The target is a bacterial protein containing a DUF2283 domain. The site considered here is a largely hydrophobic surface formed by strands, loops and a short helix.

Target sequence: MRIRYDPEVDAMYVYIQGTPGEKVHHTQELEDGFAVDFRADGSVFGIEILDASRRLGFPRGCPEVSLEQIAFREVPTR

The starting design is a 71-residue minibinder with three helices: GKLEKLSIKEEVEYAKGFYTEEEVEKNYKEIDDYFERITKKKNLTKKQKELLYEIFLFLYFIIPVFPKILQ

All structures and outcomes here are computed, and real binding may differ. Each mutant is made from the best design so far, called the parent sequence, and compared with it. Mutations always refer to the binder.

## Mutant 1

Problem: The starting design has no reliable placement on the target, so its contacts are unknown. What does E10L/L59V do?

Solution: It is predicted to bind worse. The binder remains unplaced, leaving no contacts to explain why.

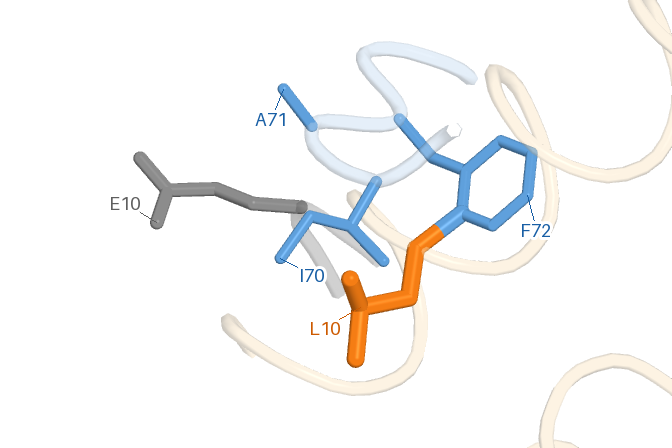
E10L near target Ile70, Ala71 and Phe72, with the old side chain gray, the new one orange and target residues blue. Throughout, dashed lines are the polar contacts of just the one model drawn; a bond that most other predictions lack is treated as absent in the text.

## Mutant 2

Problem: How does I38M/F61H, in helices 2 and 3, compare?

Solution: Computed binding goes down, again without a dependable pose. Replacing phenylalanine with the more polar histidine may cost hydrophobic packing.

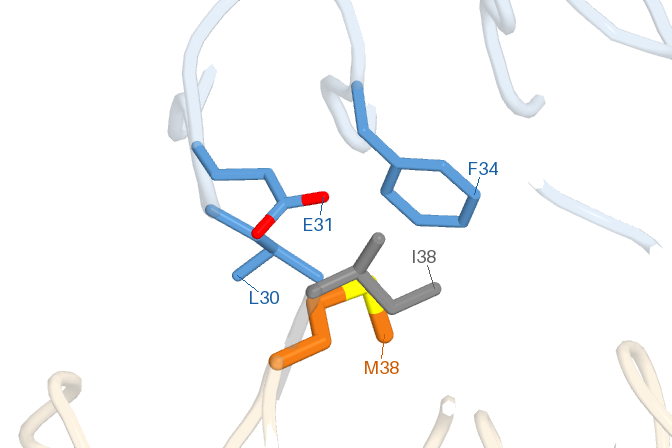
I38M near target Leu30, Glu31 and Phe34.

## Mutant 3

Problem: L6F/P64Q/I69K adds an aromatic ring to helix 1 and two polar side chains to helix 3. What follows?

Solution: The mutations are predicted to be tolerated, but the placement stays uncertain and the parent sequence is kept.

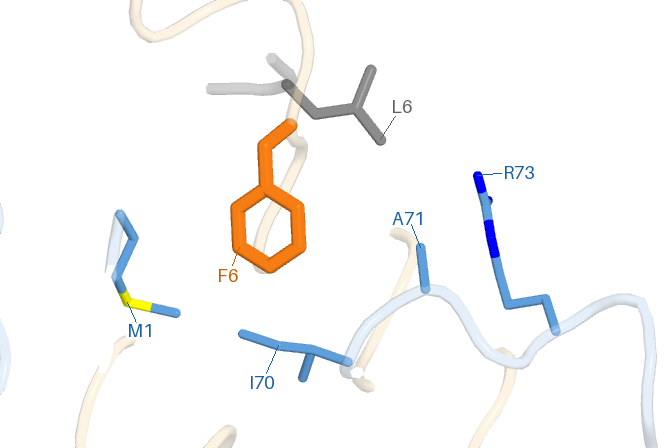
L6F near target Met1, Ile70, Ala71 and Arg73.

## Mutant 4

Problem: What comes of G1A/L6Y/F18Y, at the N-terminus and in helix 1?

Solution: Predicted affinity is about the same, and no clear pose emerges. The starting design remains the parent sequence.

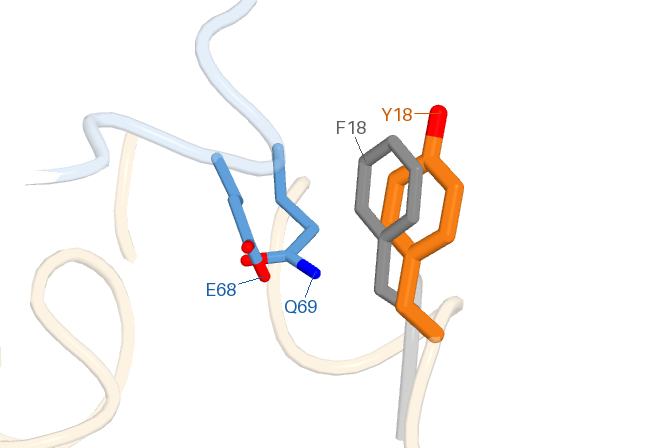
F18Y near target Glu68 and Gln69.

## Mutant 5

Problem: Y14I/P67M replaces a tyrosine in helix 1 and a proline in helix 3. What is the effect?

Solution: Predicted affinity increases greatly, and this becomes the parent sequence. The binder now has a defined pose, with Met67 against target Tyr5, Phe58, Cys62 and Val65, while Ile14 makes no lasting contact. Methionine probably fills this hydrophobic pocket, and losing proline may steady the helix, though neither mutation is tested alone.

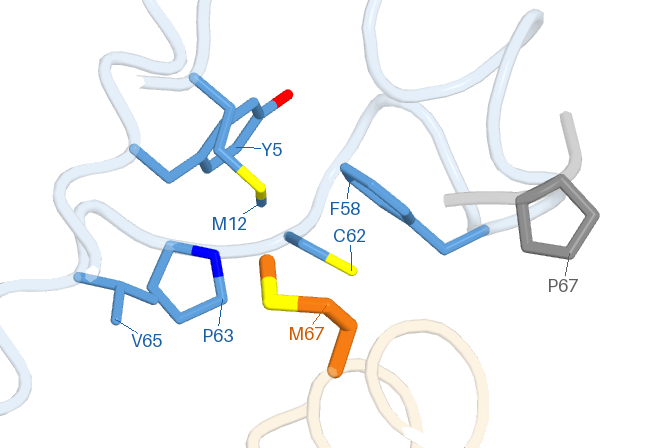
P67M among target Tyr5, Met12, Phe58, Cys62 and Val65.

## Mutant 6

Problem: In helix 3, Leu51 rests on target Val44 and Leu57 has no regular partner. How does L51N/L57Q fare?

Solution: It is predicted to diminish binding. The pose shifts, and Asn51 touches target Ser43 and hydrogen-bonds to the Gly42 backbone. These polar contacts seem a poor exchange for hydrophobic packing.

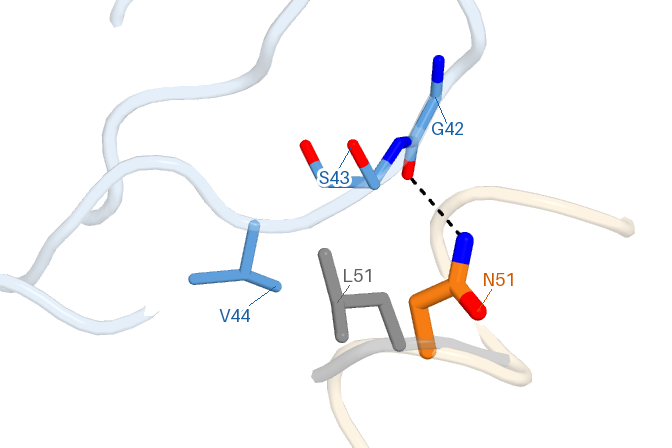
L51N beside target Gly42, Ser43 and Val44.

## Mutant 7

Problem: Glu4 forms a salt bridge with target Arg73, Leu59 contacts target Ile49 and Leu56, and Tyr60 also meets Leu56. What does E4M/L59E/Y60W do?

Solution: It is predicted to be very damaging, and the pose becomes unreliable. Placing the charge of Glu59 among hydrophobic residues is a plausible cause.

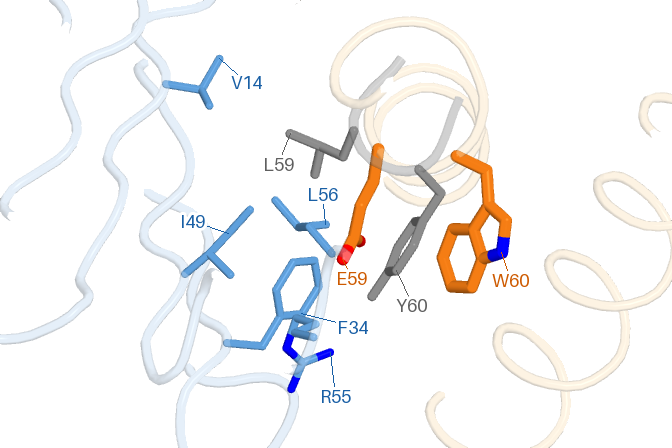
L59E/Y60W near target Val14, Phe34, Ile49 and Leu56.

## Mutant 8

Problem: Glu4 and Glu10 both form salt bridges with target Arg73. What happens with E4D/E10Q?

Solution: Computed binding is essentially unchanged, and the parent sequence stays. Asp4 only grazes Arg73 and Gln10 has no stable contact, suggesting that these bridges contribute little.

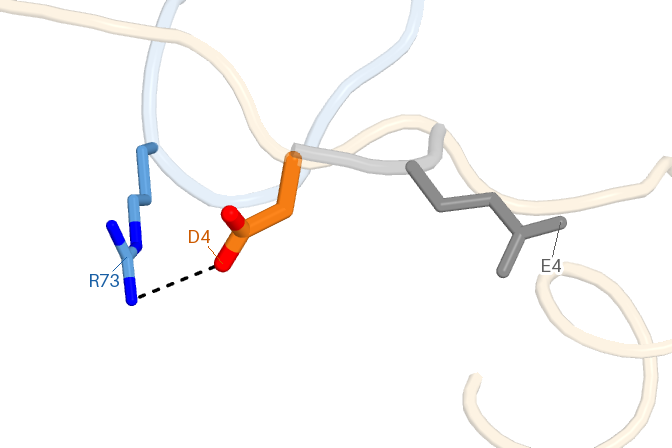
E4D beside target Arg73.

## Mutant 9

Problem: Glu11, in helix 1, brushes target Ile70 and Ala71. What is the effect of E11W?

Solution: It is predicted to boost binding and is carried forward. Trp11 lies against target Phe72, and binder Leu6 gains a backbone hydrogen bond with target Arg73. The large aromatic ring likely suits this nonpolar loop segment better than a carboxylate does.

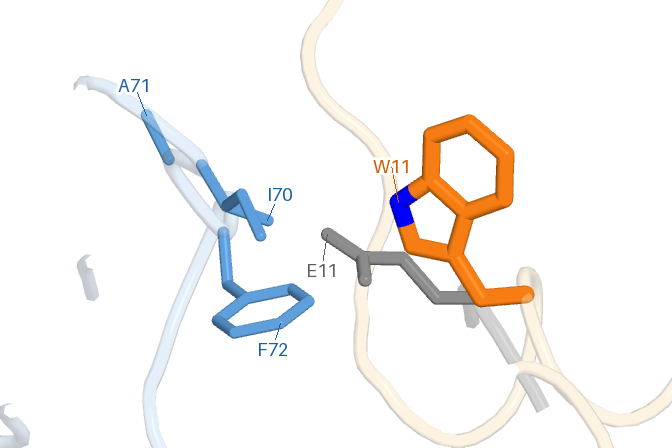
E11W beside target Ile70, Ala71 and Phe72.

## Mutant 10

Problem: Glu10 pairs with target Arg73, and Leu59 now lightly touches target Val14, Ile49 and Leu56. How does E10P/L59F compare?

Solution: Predicted affinity decreases sharply, and no reliable pose remains. Since Gln10 was tolerated, the lost salt bridge is an unlikely cause. Proline may disrupt helix 1, or phenylalanine may crowd the interface.

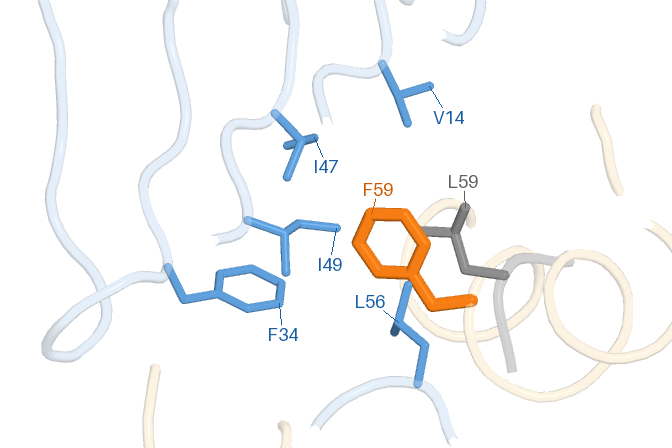
L59F among target Val14, Phe34, Ile47, Ile49 and Leu56.

## Mutant 11

Problem: Glu4 now just reaches target Arg73, while Phe56 sits against target Phe34. What does E4L/F56Y do?

Solution: It is predicted to bind much worse. Leu4 makes no lasting contact and Tyr56 keeps its partner, but binder Tyr34 loses its hydrogen bond to target Glu31. The added hydroxyl may disturb this region, though the contacts do not fully explain so large a drop.

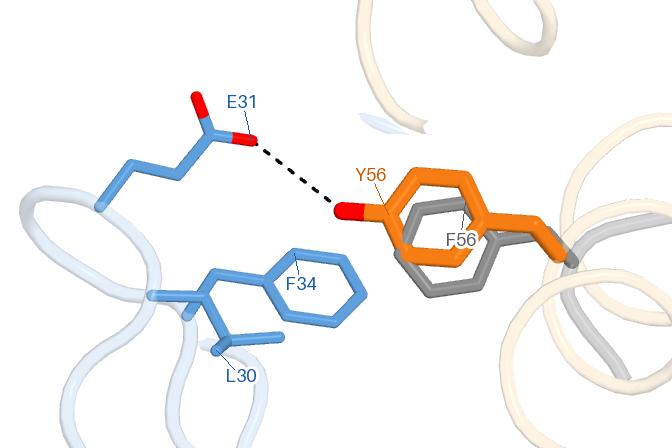
F56Y near target Leu30, Glu31 and Phe34.

## Mutant 12

Problem: Ser7 skims target Phe72 and Arg73, and Glu50 skims target Arg78. What comes of S7K/E50A?

Solution: Computed binding goes down. Lys7 only brushes Phe72, Ala50 has no partner, and binder Trp11 loses its packing on Phe72. A long, positive side chain near Arg73 may unsettle the target loop.

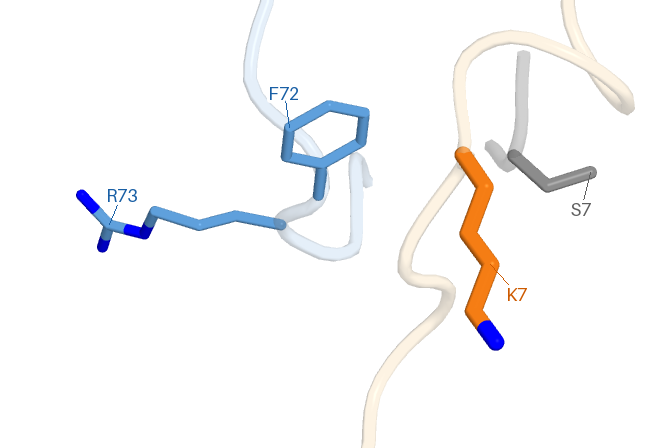
S7K beside target Phe72 and Arg73.

## Mutant 13

Problem: In helix 3, Ile55 contacts target Ile16 and Ile47, and Phe56 contacts target Phe34. How does I55R/F56S fare?

Solution: It is predicted to be severely damaging, leaving the placement uncertain. Arginine brings charge to a hydrophobic patch and serine removes a ring, and either could undermine the interface.

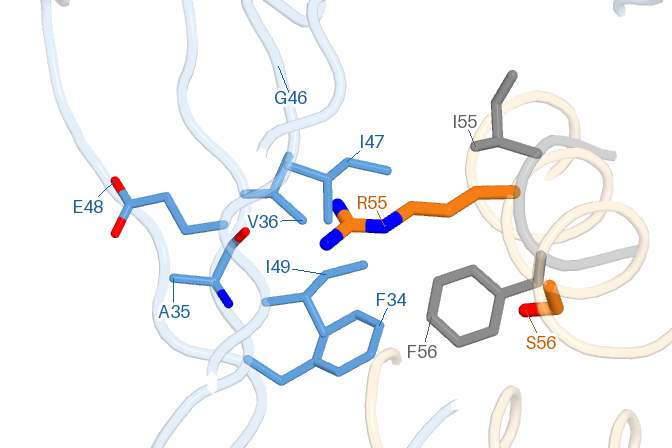
I55R/F56S near target Phe34, Val36, Ile47 and Ile49.

## Mutant 14

Problem: Phe66, late in helix 3, lies on target Val65 and Leu67. What does F66I do?

Solution: It is predicted to be tolerated, without replacing the parent sequence. Ile66 keeps the Leu67 contact while binder Leu70 takes over Val65, so an aromatic ring seems unnecessary here.

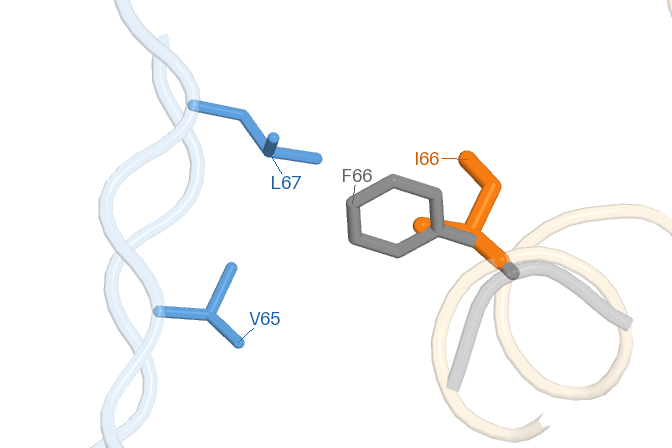
F66I beside target Val65 and Leu67.

## Mutant 15

Problem: Tyr34 hydrogen-bonds to target Glu31, Leu44 touches target Phe38, and Glu50 grazes target Arg78. What follows from Y34E/L44M/E50M?

Solution: Predicted affinity decreases steeply. The pose shifts, with Glu34 close to Glu31, Met44 only brushing target Gln28, and Met50 out of steady contact. Repulsion between the two glutamates probably contributes.

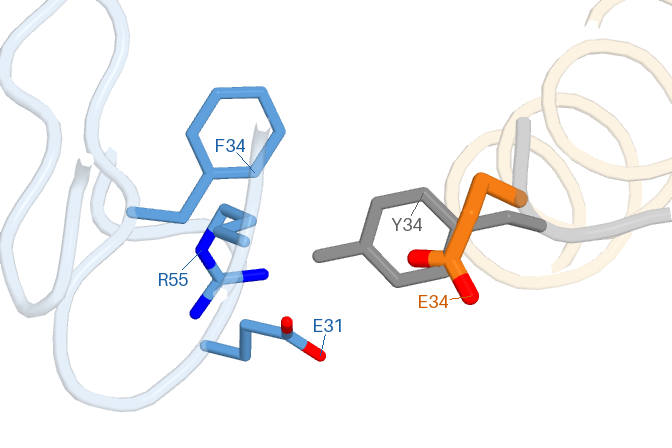
Y34E near target Glu31, Phe34 and Arg55.

## Mutant 16

Problem: Ile8 contacts target Phe72 and Pro76, Lys42 contacts target Gln28 and Leu30, and Leu70 contacts target Pro63. How does I8V/K42H/L70M compare?

Solution: Computed binding goes down a long way, and the pose is no longer dependable. Three separate contact points change together, so the cause is unclear.

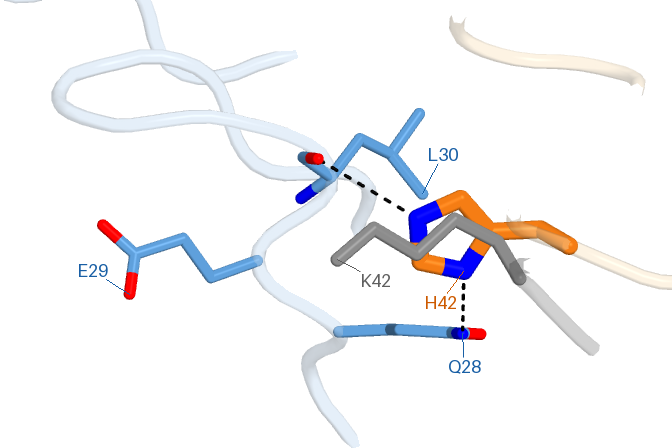
K42H beside target Gln28, Glu29 and Leu30.

## Mutant 17

Problem: In the loop before helix 3, Lys42 meets target Gln28 and Leu30, and Leu44 meets target Phe38. Ile62, within the helix, has no regular partner. What does K42I/L44F/I62V do?

Solution: It is predicted to be advantageous and becomes the parent sequence. Ile42 keeps both contacts, Phe44 spans Gln28, Leu30 and Phe38, and Val62 remains without a partner. Broader hydrophobic coverage is a likely reason, although no single mutation can be credited.

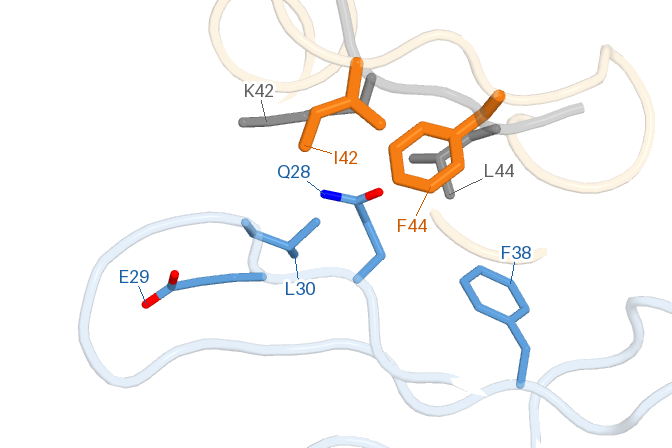
K42I/L44F beside target Gln28, Leu30 and Phe38.

## Mutant 18

Problem: Neither Leu6 in helix 1 nor Tyr28 in helix 2 consistently touches the target. What is the effect of L6E/Y28K?

Solution: It is predicted to bind better and is kept. Neither new residue contacts the target steadily, but binder Glu4 now reaches target Ile16, and Ser7 hydrogen-bonds to the backbone of target Phe72. The benefit is presumably indirect, perhaps because charged residues suit exposed positions.

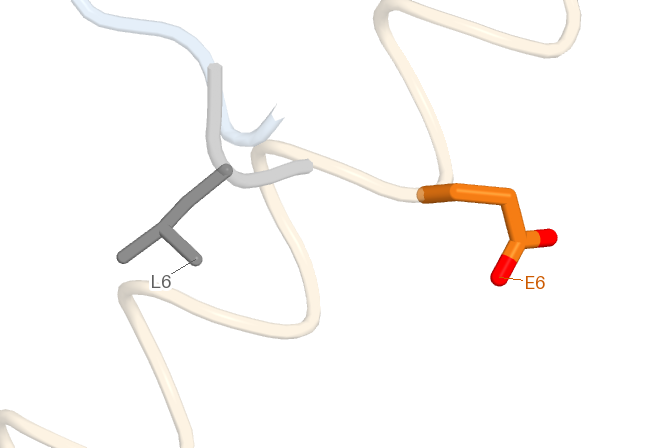
L6E, with no target residue close enough to be drawn.

## The final design

The best design overall is mutant 18, which carries L6E/E11W/Y14I/Y28K/K42I/L44F/I62V/P67M. It has a confidently modelled interface and is predicted to bind far better than the starting design.

Final sequence: GKLEKESIKEWVEIAKGFYTEEEVEKNKKEIDDYFERITKKINFTKKQKELLYEIFLFLYFVIPVFMKILQ

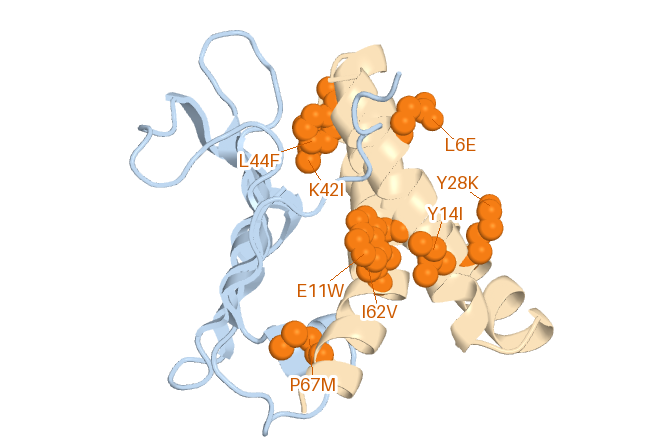
The final complex, with the target pale blue, the binder pale orange and side chains that differ from the start as orange spheres.

## What the target wants

The predictions favor a hydrophobic face along binder helix 3. Leu51, Leu52, Ile55, Phe56 and Leu59 cover target strand residues including Phe34, Val44, Ile47 and Ile49. Further along, Ile63 and Met67 fill the region around target Met12 and Phe58, and position 66 accepts phenylalanine or isoleucine.

Around this face, the predictions favor tryptophan at binder position 11 against target Phe72, hydrophobic residues at 42 and 44 over target Leu30, and tyrosine at 34 to hydrogen-bond with target Glu31. Charged residues suit positions 6 and 28, away from the target, while salt bridges to target Arg73 appear dispensable.

Judging from mutants with several changes at once, the predictions argue against polar or charged replacements at binder positions 51, 55, 56 and 59, a negative charge facing target Glu31, and proline at 10 or 67.